Side-chain swaps in a minibinder against a thioesterase domain

The target was a thioesterase domain-containing protein from Alphaproteobacteria: MVMLKTETSIPSWVPEGYRKLGWHAGFDVLIGPMYYKKDEDGNFKFITKILDKHLNANGVAHGGFSMTLTDIFFGTLAFVASGKKLTSTVSLNCNFVSPGLQDEIIECDAKVTRTTRSMVFIDGNLISKDKVIVSASGIWKILNQ

The starting design was a 63-residue minibinder: MSDAELDLLDLVDYAKAYKAFASQSPGIARGYKKAMKEVNKILKELGFKNIDEFLEWVKKEEQ

This is the structural model for those sequences.
Amino acid sequence: MVMLKTETSIPSWVPEGYRKLGWHAGFDVLIGPMYYKKDEDGNFKFITKILDKHLNANGVAHGGFSMTLTDIFFGTLAFVASGKKLTSTVSLNCNFVSPGLQDEIIECDAKVTRTTRSMVFIDGNLISKDKVIVSASGIWKILNQ
Amino acid sequence: MSDAELDLLDLVDYAKAYKAFASQSPGIARGYKKAMKEVNKILKELGFKNIDEFLEWVKKEEQ
């Protein structure tokens, strides 16, 4: 039985092949929904839409929301890069380059630049079409197992 | 594989990661318990007896 056909639960703006991102608990539920797809090269693509609940008092995407998206998307890359081990954010630097507007689609263009025995280094951007909303870099600690 | 089977596989991966560190951190132990509650709920909904049955089924499907 396929109780999970979710076309009605996945908004029509989400392109084909995307699935709901991961773990829906706590803060991720408040920030979400978010979606991901693994492309043909094995790279992750992440996508979300800026909703009314994400806006600050000026009517644009809250900086805290944008930073949280970055932490979630980059953290997912760190989890995968570590061999699916728990990681903890050590450092996340975000430059808020342009305002995100309600209803804009945000994509993540990021890559793991280095993985050591205990750390994952990631650089990337959150983008809407050609507009860079966040330019970011960060470091994740791989938790000892 | 259906979307919920794929979601369950992801959730099982996260639960394993929590388990590996749970004995050393109460916060991660709580995370593990929460993840397993959700895993068991979805397993029952999909008709699998346990995680091992599900993972064995996944292995056969990937052939």

The site was made mostly of target loops, which supplied Leu4, Arg19, Trp23, His24, the stretch from Lys84 to Leu86, and the tail from Leu143 to Gln145. A helix added Phe79 and a strand added Tyr36. The binder lay across this mixture of greasy and charged groups with two helices, the first making most of the contacts.

All structures and effects described here came from a computer prediction, and real binding may differ. Each mutant carried one or two swaps and was compared with the template, meaning the best design up to that point.

The first mutant was Tyr14Leu. In the binder's first helix, Tyr14 had packed against two aromatic residues of the target, Trp23 and Phe79. Predicted binding was much weaker, and the mutant had no reliable placement on the target. Leucine is hydrophobic too, but it probably lacked the reach and flat face needed to lie against both rings.

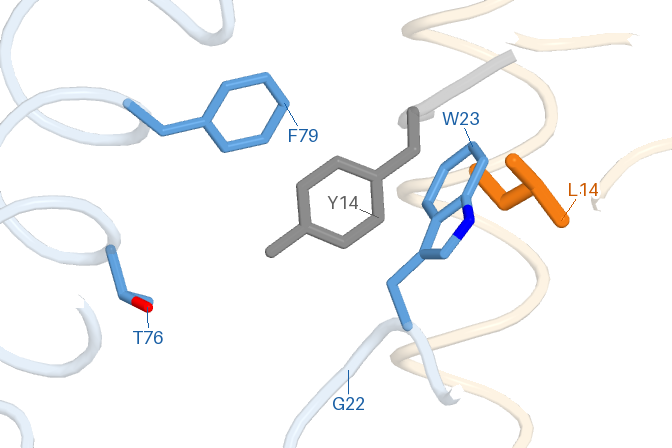
Tyr14Leu laid onto the template's pose near target Trp23 and Phe79, with the old side chain in gray, the new one in orange and target residues in blue. Each close-up shows one of several predicted models, with close polar atoms joined by dashes; the discussion ignores those that don't recur across predictions.

Asn40Lys put a positive charge in the second helix, at a position with no consistent contact with the target. The swap was predicted to be deleterious. No convincing complex emerged, and the contacts offered no explanation.

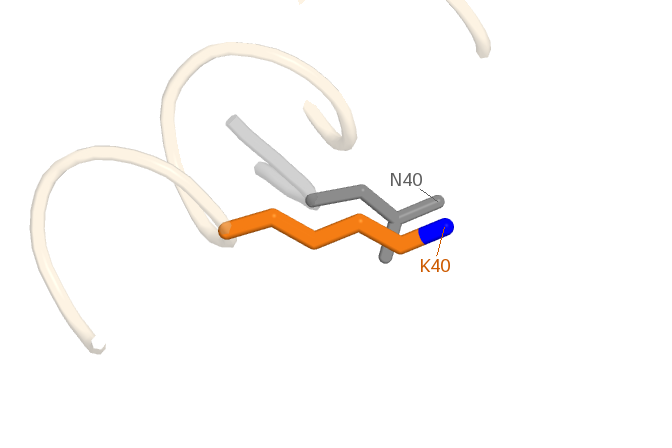
Asn40Lys, with no target residue close enough to be drawn.

Tyr14Met came paired with Ala20Lys. The tyrosine had rested on target Trp23 and Phe79, while Ala20 only grazed Gln145. Predicted affinity was far lower, with the binder's position left uncertain. The lysine may have contributed, but the result agreed with the leucine mutant in suggesting that an aliphatic chain was a poor substitute for the ring at position 14.

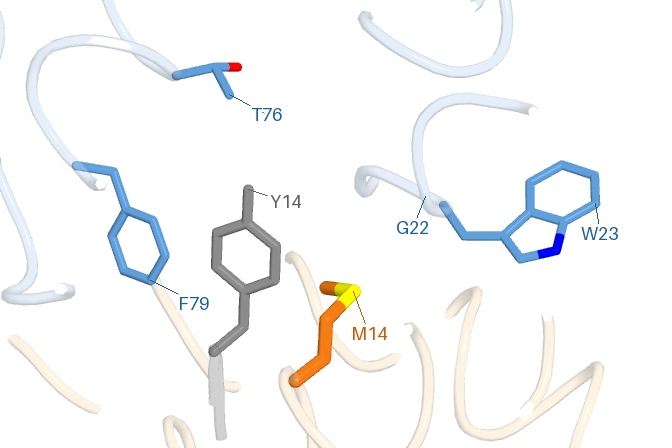
Tyr14Met near target Gly22, Trp23, Thr76 and Phe79.

Ser2Val altered the loop at the binder's N-terminus, where the serine had no lasting hold on the target. Predicted binding was reduced. The mutant could not be placed with confidence, and there was no lost serine contact to account for that.

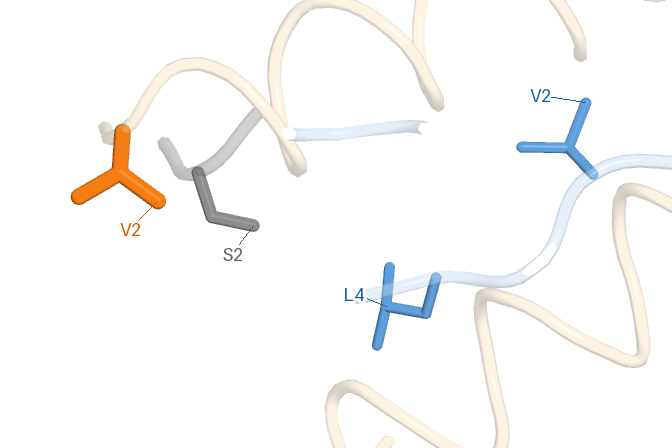
Ser2Val near target Val2 and Leu4.

Two alanines in the first helix were changed together, as Ala15Gly and Ala17Gly. Ala15 had no regular partner on the target, whereas Ala17 sat against Phe79 and Leu86. The pair was predicted to be strongly deleterious and gave no dependable pose. Glycine removes the methyl group and makes the backbone more flexible, so the loss could have come from poorer packing, a less stable helix, or both.

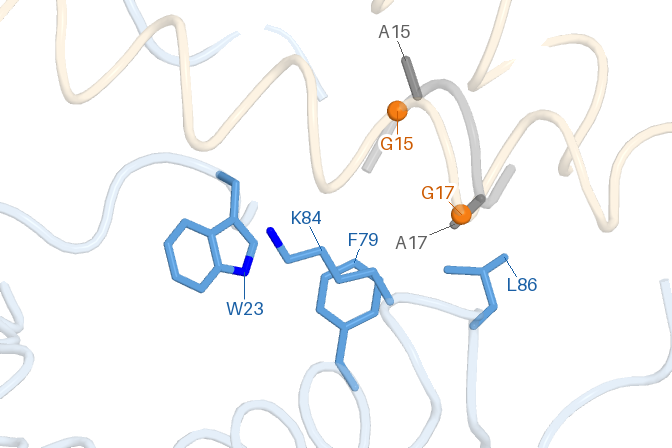
Ala17Gly and Ala15Gly, with target Trp23, Phe79, Lys84 and Leu86.

Ala15Leu and Glu45Val added hydrophobic side chains to both helices. Ala15 lay outside the steady contacts, and Glu45 just brushed the target's Met1 and Met3. Predicted binding was weaker, and the arrangement of the complex was unclear. Such marginal contacts said little about why, or about which swap mattered.

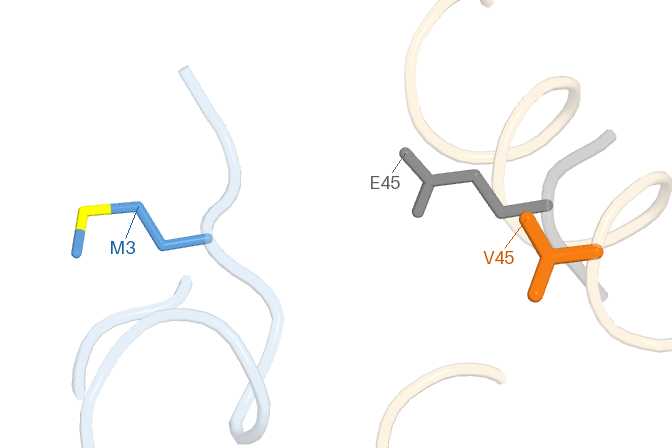
Glu45Val near target Met3.

Leu6His changed a residue early in the first helix that had packed on target Arg19 and hydrogen-bonded to it through the backbone. Predicted affinity was lower, with no trustworthy pose to inspect. A backbone bond does not require a particular side chain, so one possibility was that the rigid, polar ring lay less comfortably along the arginine.

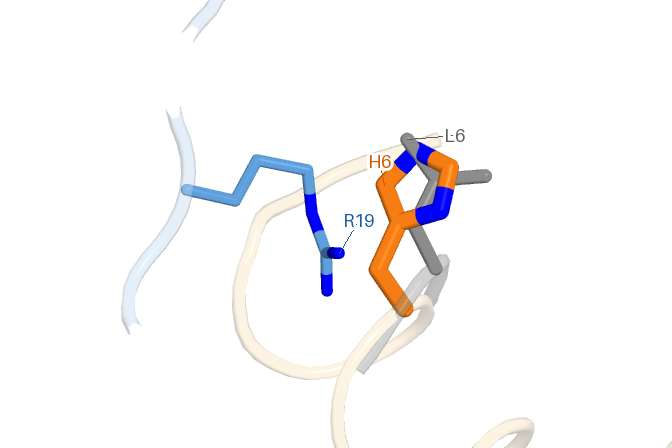
Leu6His beside target Arg19.

Ser2Met placed a longer, flexible side chain on the terminal serine's position, which had made no stable target contact. This was predicted to be deleterious, and the binder found no definite placement. As with valine, the contacts did not reveal the cause. All eight mutants had fallen short, so the starting design was still the template.

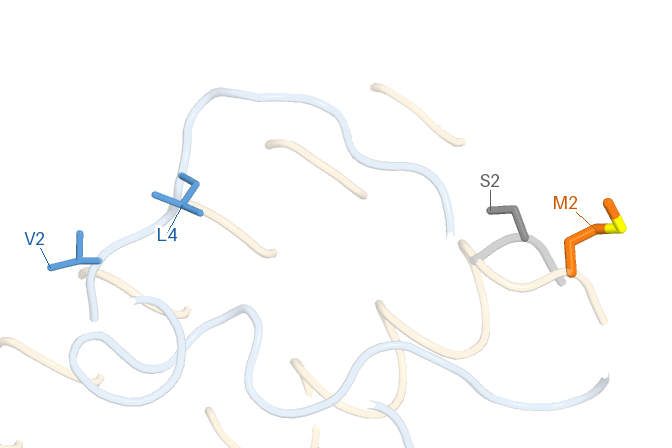
Ser2Met near target Val2 and Leu4.

Phe21Val shrank a side chain toward the end of the first helix, where the phenyl ring had packed on target Leu143 and Asn144. Predicted binding was much stronger, and this mutant became the template. Val21 kept the contact with Leu143 and took up Leu86 and Gln145 in place of Asn144. Further back along the helix, the binder's Asp13 gained a contact with target Phe79. A compact hydrophobic group probably fitted between the two target leucines better than the ring had, letting the helix settle against the surface.

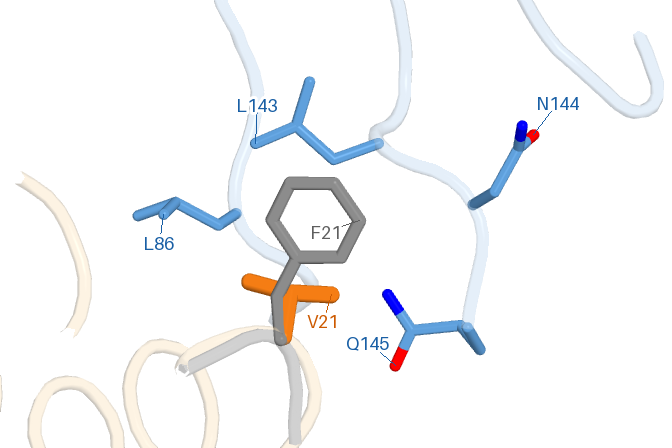
Phe21Val among target Leu86, Leu143, Asn144 and Gln145.

On this template, Leu6Val was combined with Tyr18Glu. Leu6 had made its packing contact and backbone hydrogen bond with target Arg19, and Tyr18 had lain against Leu86. Predicted binding was greatly reduced, and no well-defined complex remained. Putting a carboxylate beside a leucine was a plausible cause, although the shorter valine, which is also less suited to a helix, could have shared the blame.

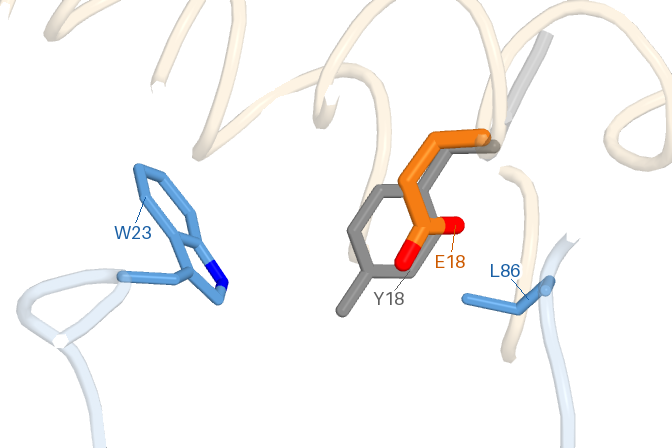
Tyr18Glu laid onto the template's pose, with target Trp23 and Leu86.

Val21Thr replaced one methyl group with a hydroxyl in the side chain that touched target Leu86, Leu143 and Gln145. Predicted affinity was lower. Thr21 packed on Leu143 and Asn144, as phenylalanine had, and missed Leu86. The binder's Gln24 also lost a hydrogen bond to the backbone of target Asn144. Because threonine and valine are nearly the same shape, the comparison suggested that this spot needed a nonpolar side chain as well as a compact one.

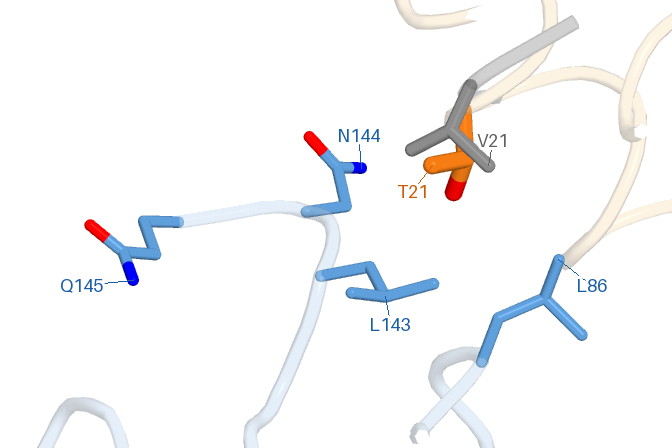
Val21Thr among target Leu86, Leu143, Asn144 and Gln145.

Gly31Met and Ile42Leu both fell in the second helix. Gly31 had made only glancing contact with target Trp23, and Ile42 had no steady partner. Predicted binding was improved, and both swaps joined Val21 in the template. Met31 packed on Trp23 and His24, while Leu42 stayed out of the interface. The methionine was the likelier contributor, since its flexible chain could cover aromatic surface beyond the reach of glycine, and it also favors a helix. Neither swap was tested alone, however.

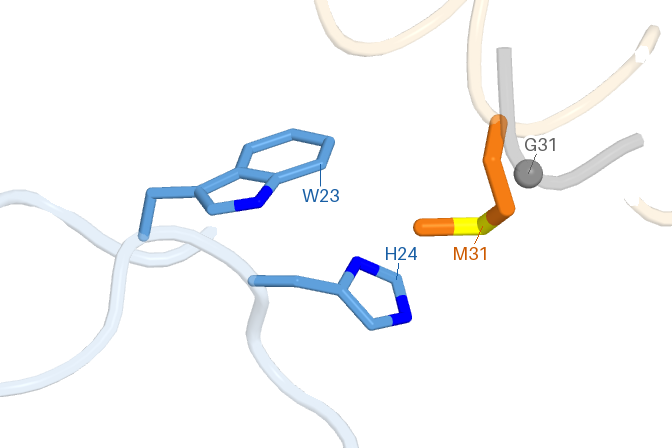
Gly31Met beside target Trp23 and His24.

The next mutant combined Asp10Leu with Ala35Tyr. Asp10 had formed a salt bridge with target Arg19 and a hydrogen bond with Tyr36, and Ala35 had sat against Trp23. Predicted binding was far weaker. The binder shifted, with Leu10 merely packing on Tyr36 and Tyr35 hydrogen-bonding to His24. The binder's Tyr18 came away from Trp23, and Met31 lost both Trp23 and His24. Leucine could not replace the aspartate's polar bonds, and the large tyrosine may have pried the second helix away from the tryptophan.

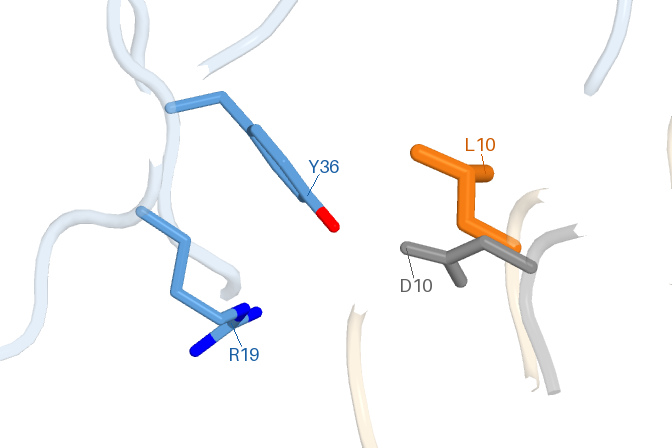
Asp10Leu near target Arg19 and Tyr36.

Asp7Phe was tried with Val21Ile. Asp7 had supplied the other salt bridge to target Arg19, while Val21 nestled against Leu86, Leu143 and Gln145. The combination was predicted to be deleterious. Phe7 packed on Trp23 and no longer bridged to the arginine. Ile21 kept all of valine's partners, though the binder's Ala17 lost contact with target Lys85. The missing charge pair seemed the simplest explanation, but isoleucine's extra bulk could not be ruled out.

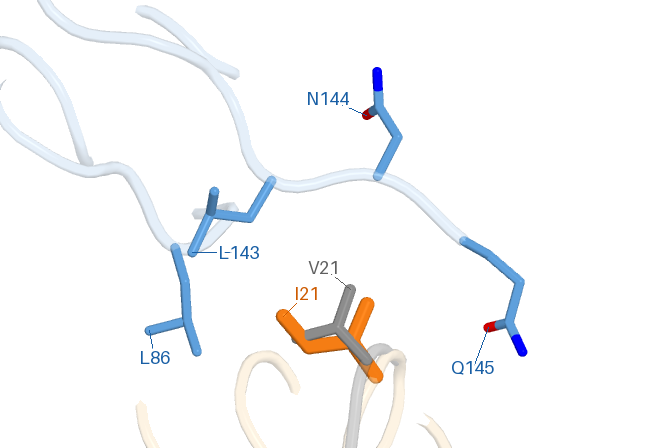
Val21Ile among target Leu86, Leu143, Asn144 and Gln145.

Met31Ile and Ala35Lys changed neighboring turns of the second helix. Both old residues had touched target Trp23, and Met31 had also reached His24. Predicted affinity was much lower. In the displaced pose, Ile31 had no steady contact and Lys35 only skimmed His24, while the binder's Tyr18 and Lys34 both lost Trp23. Branched isoleucine may have lacked methionine's reach, and a long, charged lysine probably fitted badly in the space alanine had occupied.

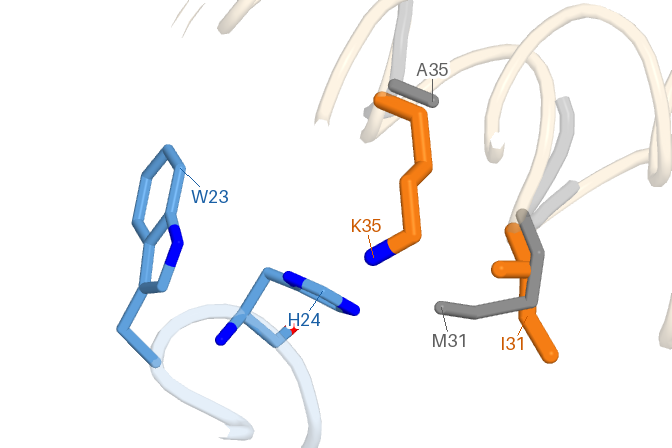
Ala35Lys and Met31Ile, with target Trp23 and His24.

Asp10Tyr and Ala35Phe put rings in place of the aspartate that bonded to target Arg19 and Tyr36 and the alanine that lay on Trp23. These swaps were predicted to be highly deleterious. Tyr10 packed on Tyr36, Phe35 packed on His24, and the binder again moved. Its Asp3 picked up a salt bridge and a backbone hydrogen bond with Arg19, and Asp7 met Trp23, but Tyr18, Met31 and Lys34 all lost their hold on that tryptophan. Every mutant with a large residue at position 35 had now shifted and shed Trp23 contacts. This pointed to crowding, although each had carried a second swap.

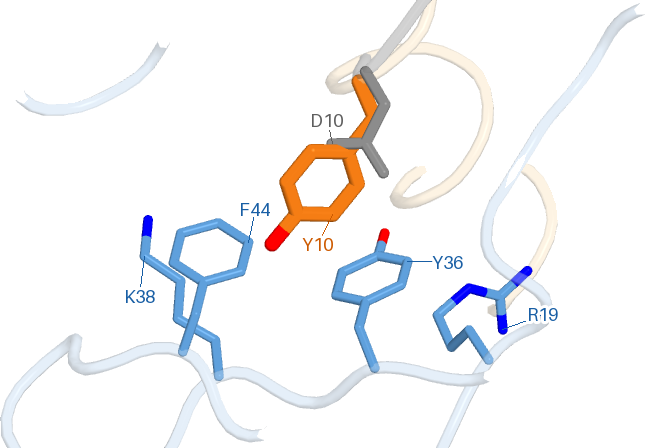
Asp10Tyr with target Arg19, Tyr36, Lys38 and Phe44.

Ala35Val, made on its own, added two methyl groups to the alanine facing target Trp23. Predicted binding was essentially unchanged, and the template kept its alanine. Val35 still packed on the tryptophan, so there appeared to be room for a small hydrophobic increase, with no clear reward for it.

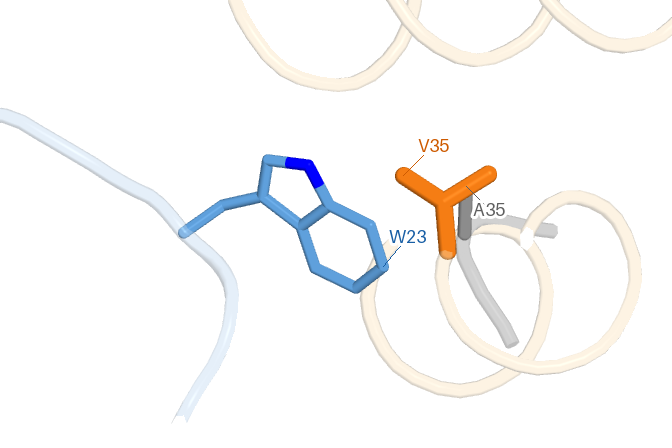
Ala35Val beside target Trp23.

Leu6Lys introduced a positive charge where the leucine packed on target Arg19. The swap was predicted to be neutral and was not carried forward. Lys6 packed on the arginine too, despite their like charges. Its flexible hydrocarbon stem could presumably stand in for leucine while the charged tip pointed into solvent. Histidine and valine lack such a stem, though they had been tried on earlier templates, and valine only alongside another swap.

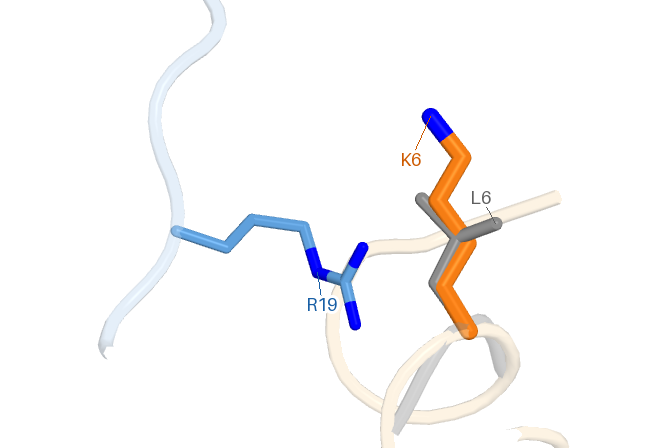
Leu6Lys beside target Arg19.

The best design overall carried Phe21Val, Gly31Met and Ile42Leu. Its interface was modelled with confidence, and its predicted binding was much stronger than that of the starting design.

Its sequence was: MSDAELDLLDLVDYAKAYKAVASQSPGIARMYKKAMKEVNKLLKELGFKNIDEFLEWVKKEEQ

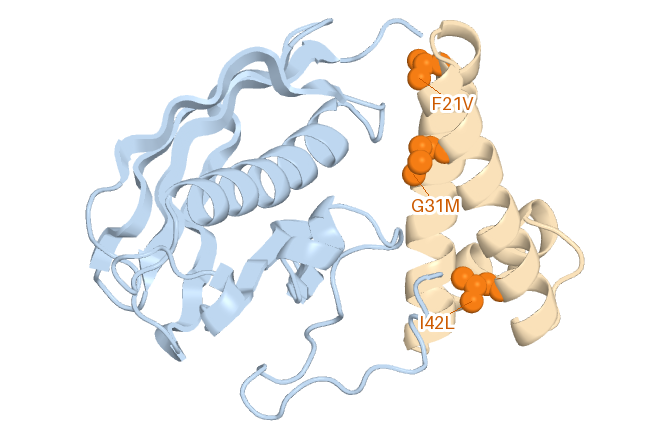
The whole final complex, with the target in pale blue, the binder in pale orange and the side chains that differ from the start as orange spheres.

The predictions favored a binder that surrounded the target's Trp23, using Leu11, Tyr14 and Tyr18 from the first helix and Met31, Lys34 and Ala35 from the second. Position 14 did best with its aromatic ring, which also touched target Phe79, and position 31 with a long, flexible, nonpolar chain. Position 35 suited a small residue, alanine or valine. Around target Phe79, Leu86 and Leu143, the favored arrangement kept Ala17, Tyr18 and Ile28 and placed a compact hydrophobe at position 21, where valine outdid both phenylalanine and threonine.

At the polar edges, the preferred design held target Arg19 with Asp7 and Asp10, the latter also bonding to Tyr36. Asp13 paired with target Lys84, and Gln24 bonded to the backbone of Asn144. Position 6 accepted either leucine or lysine. The predictions argued against trading the aspartates at 7 and 10 for hydrophobic or aromatic residues, adding glycines to the first helix, putting a charge at 18 or crowding position 35, though these warnings all rested on paired swaps. They also favored leaving Ser2 and Asn40 alone, for reasons the contacts did not show.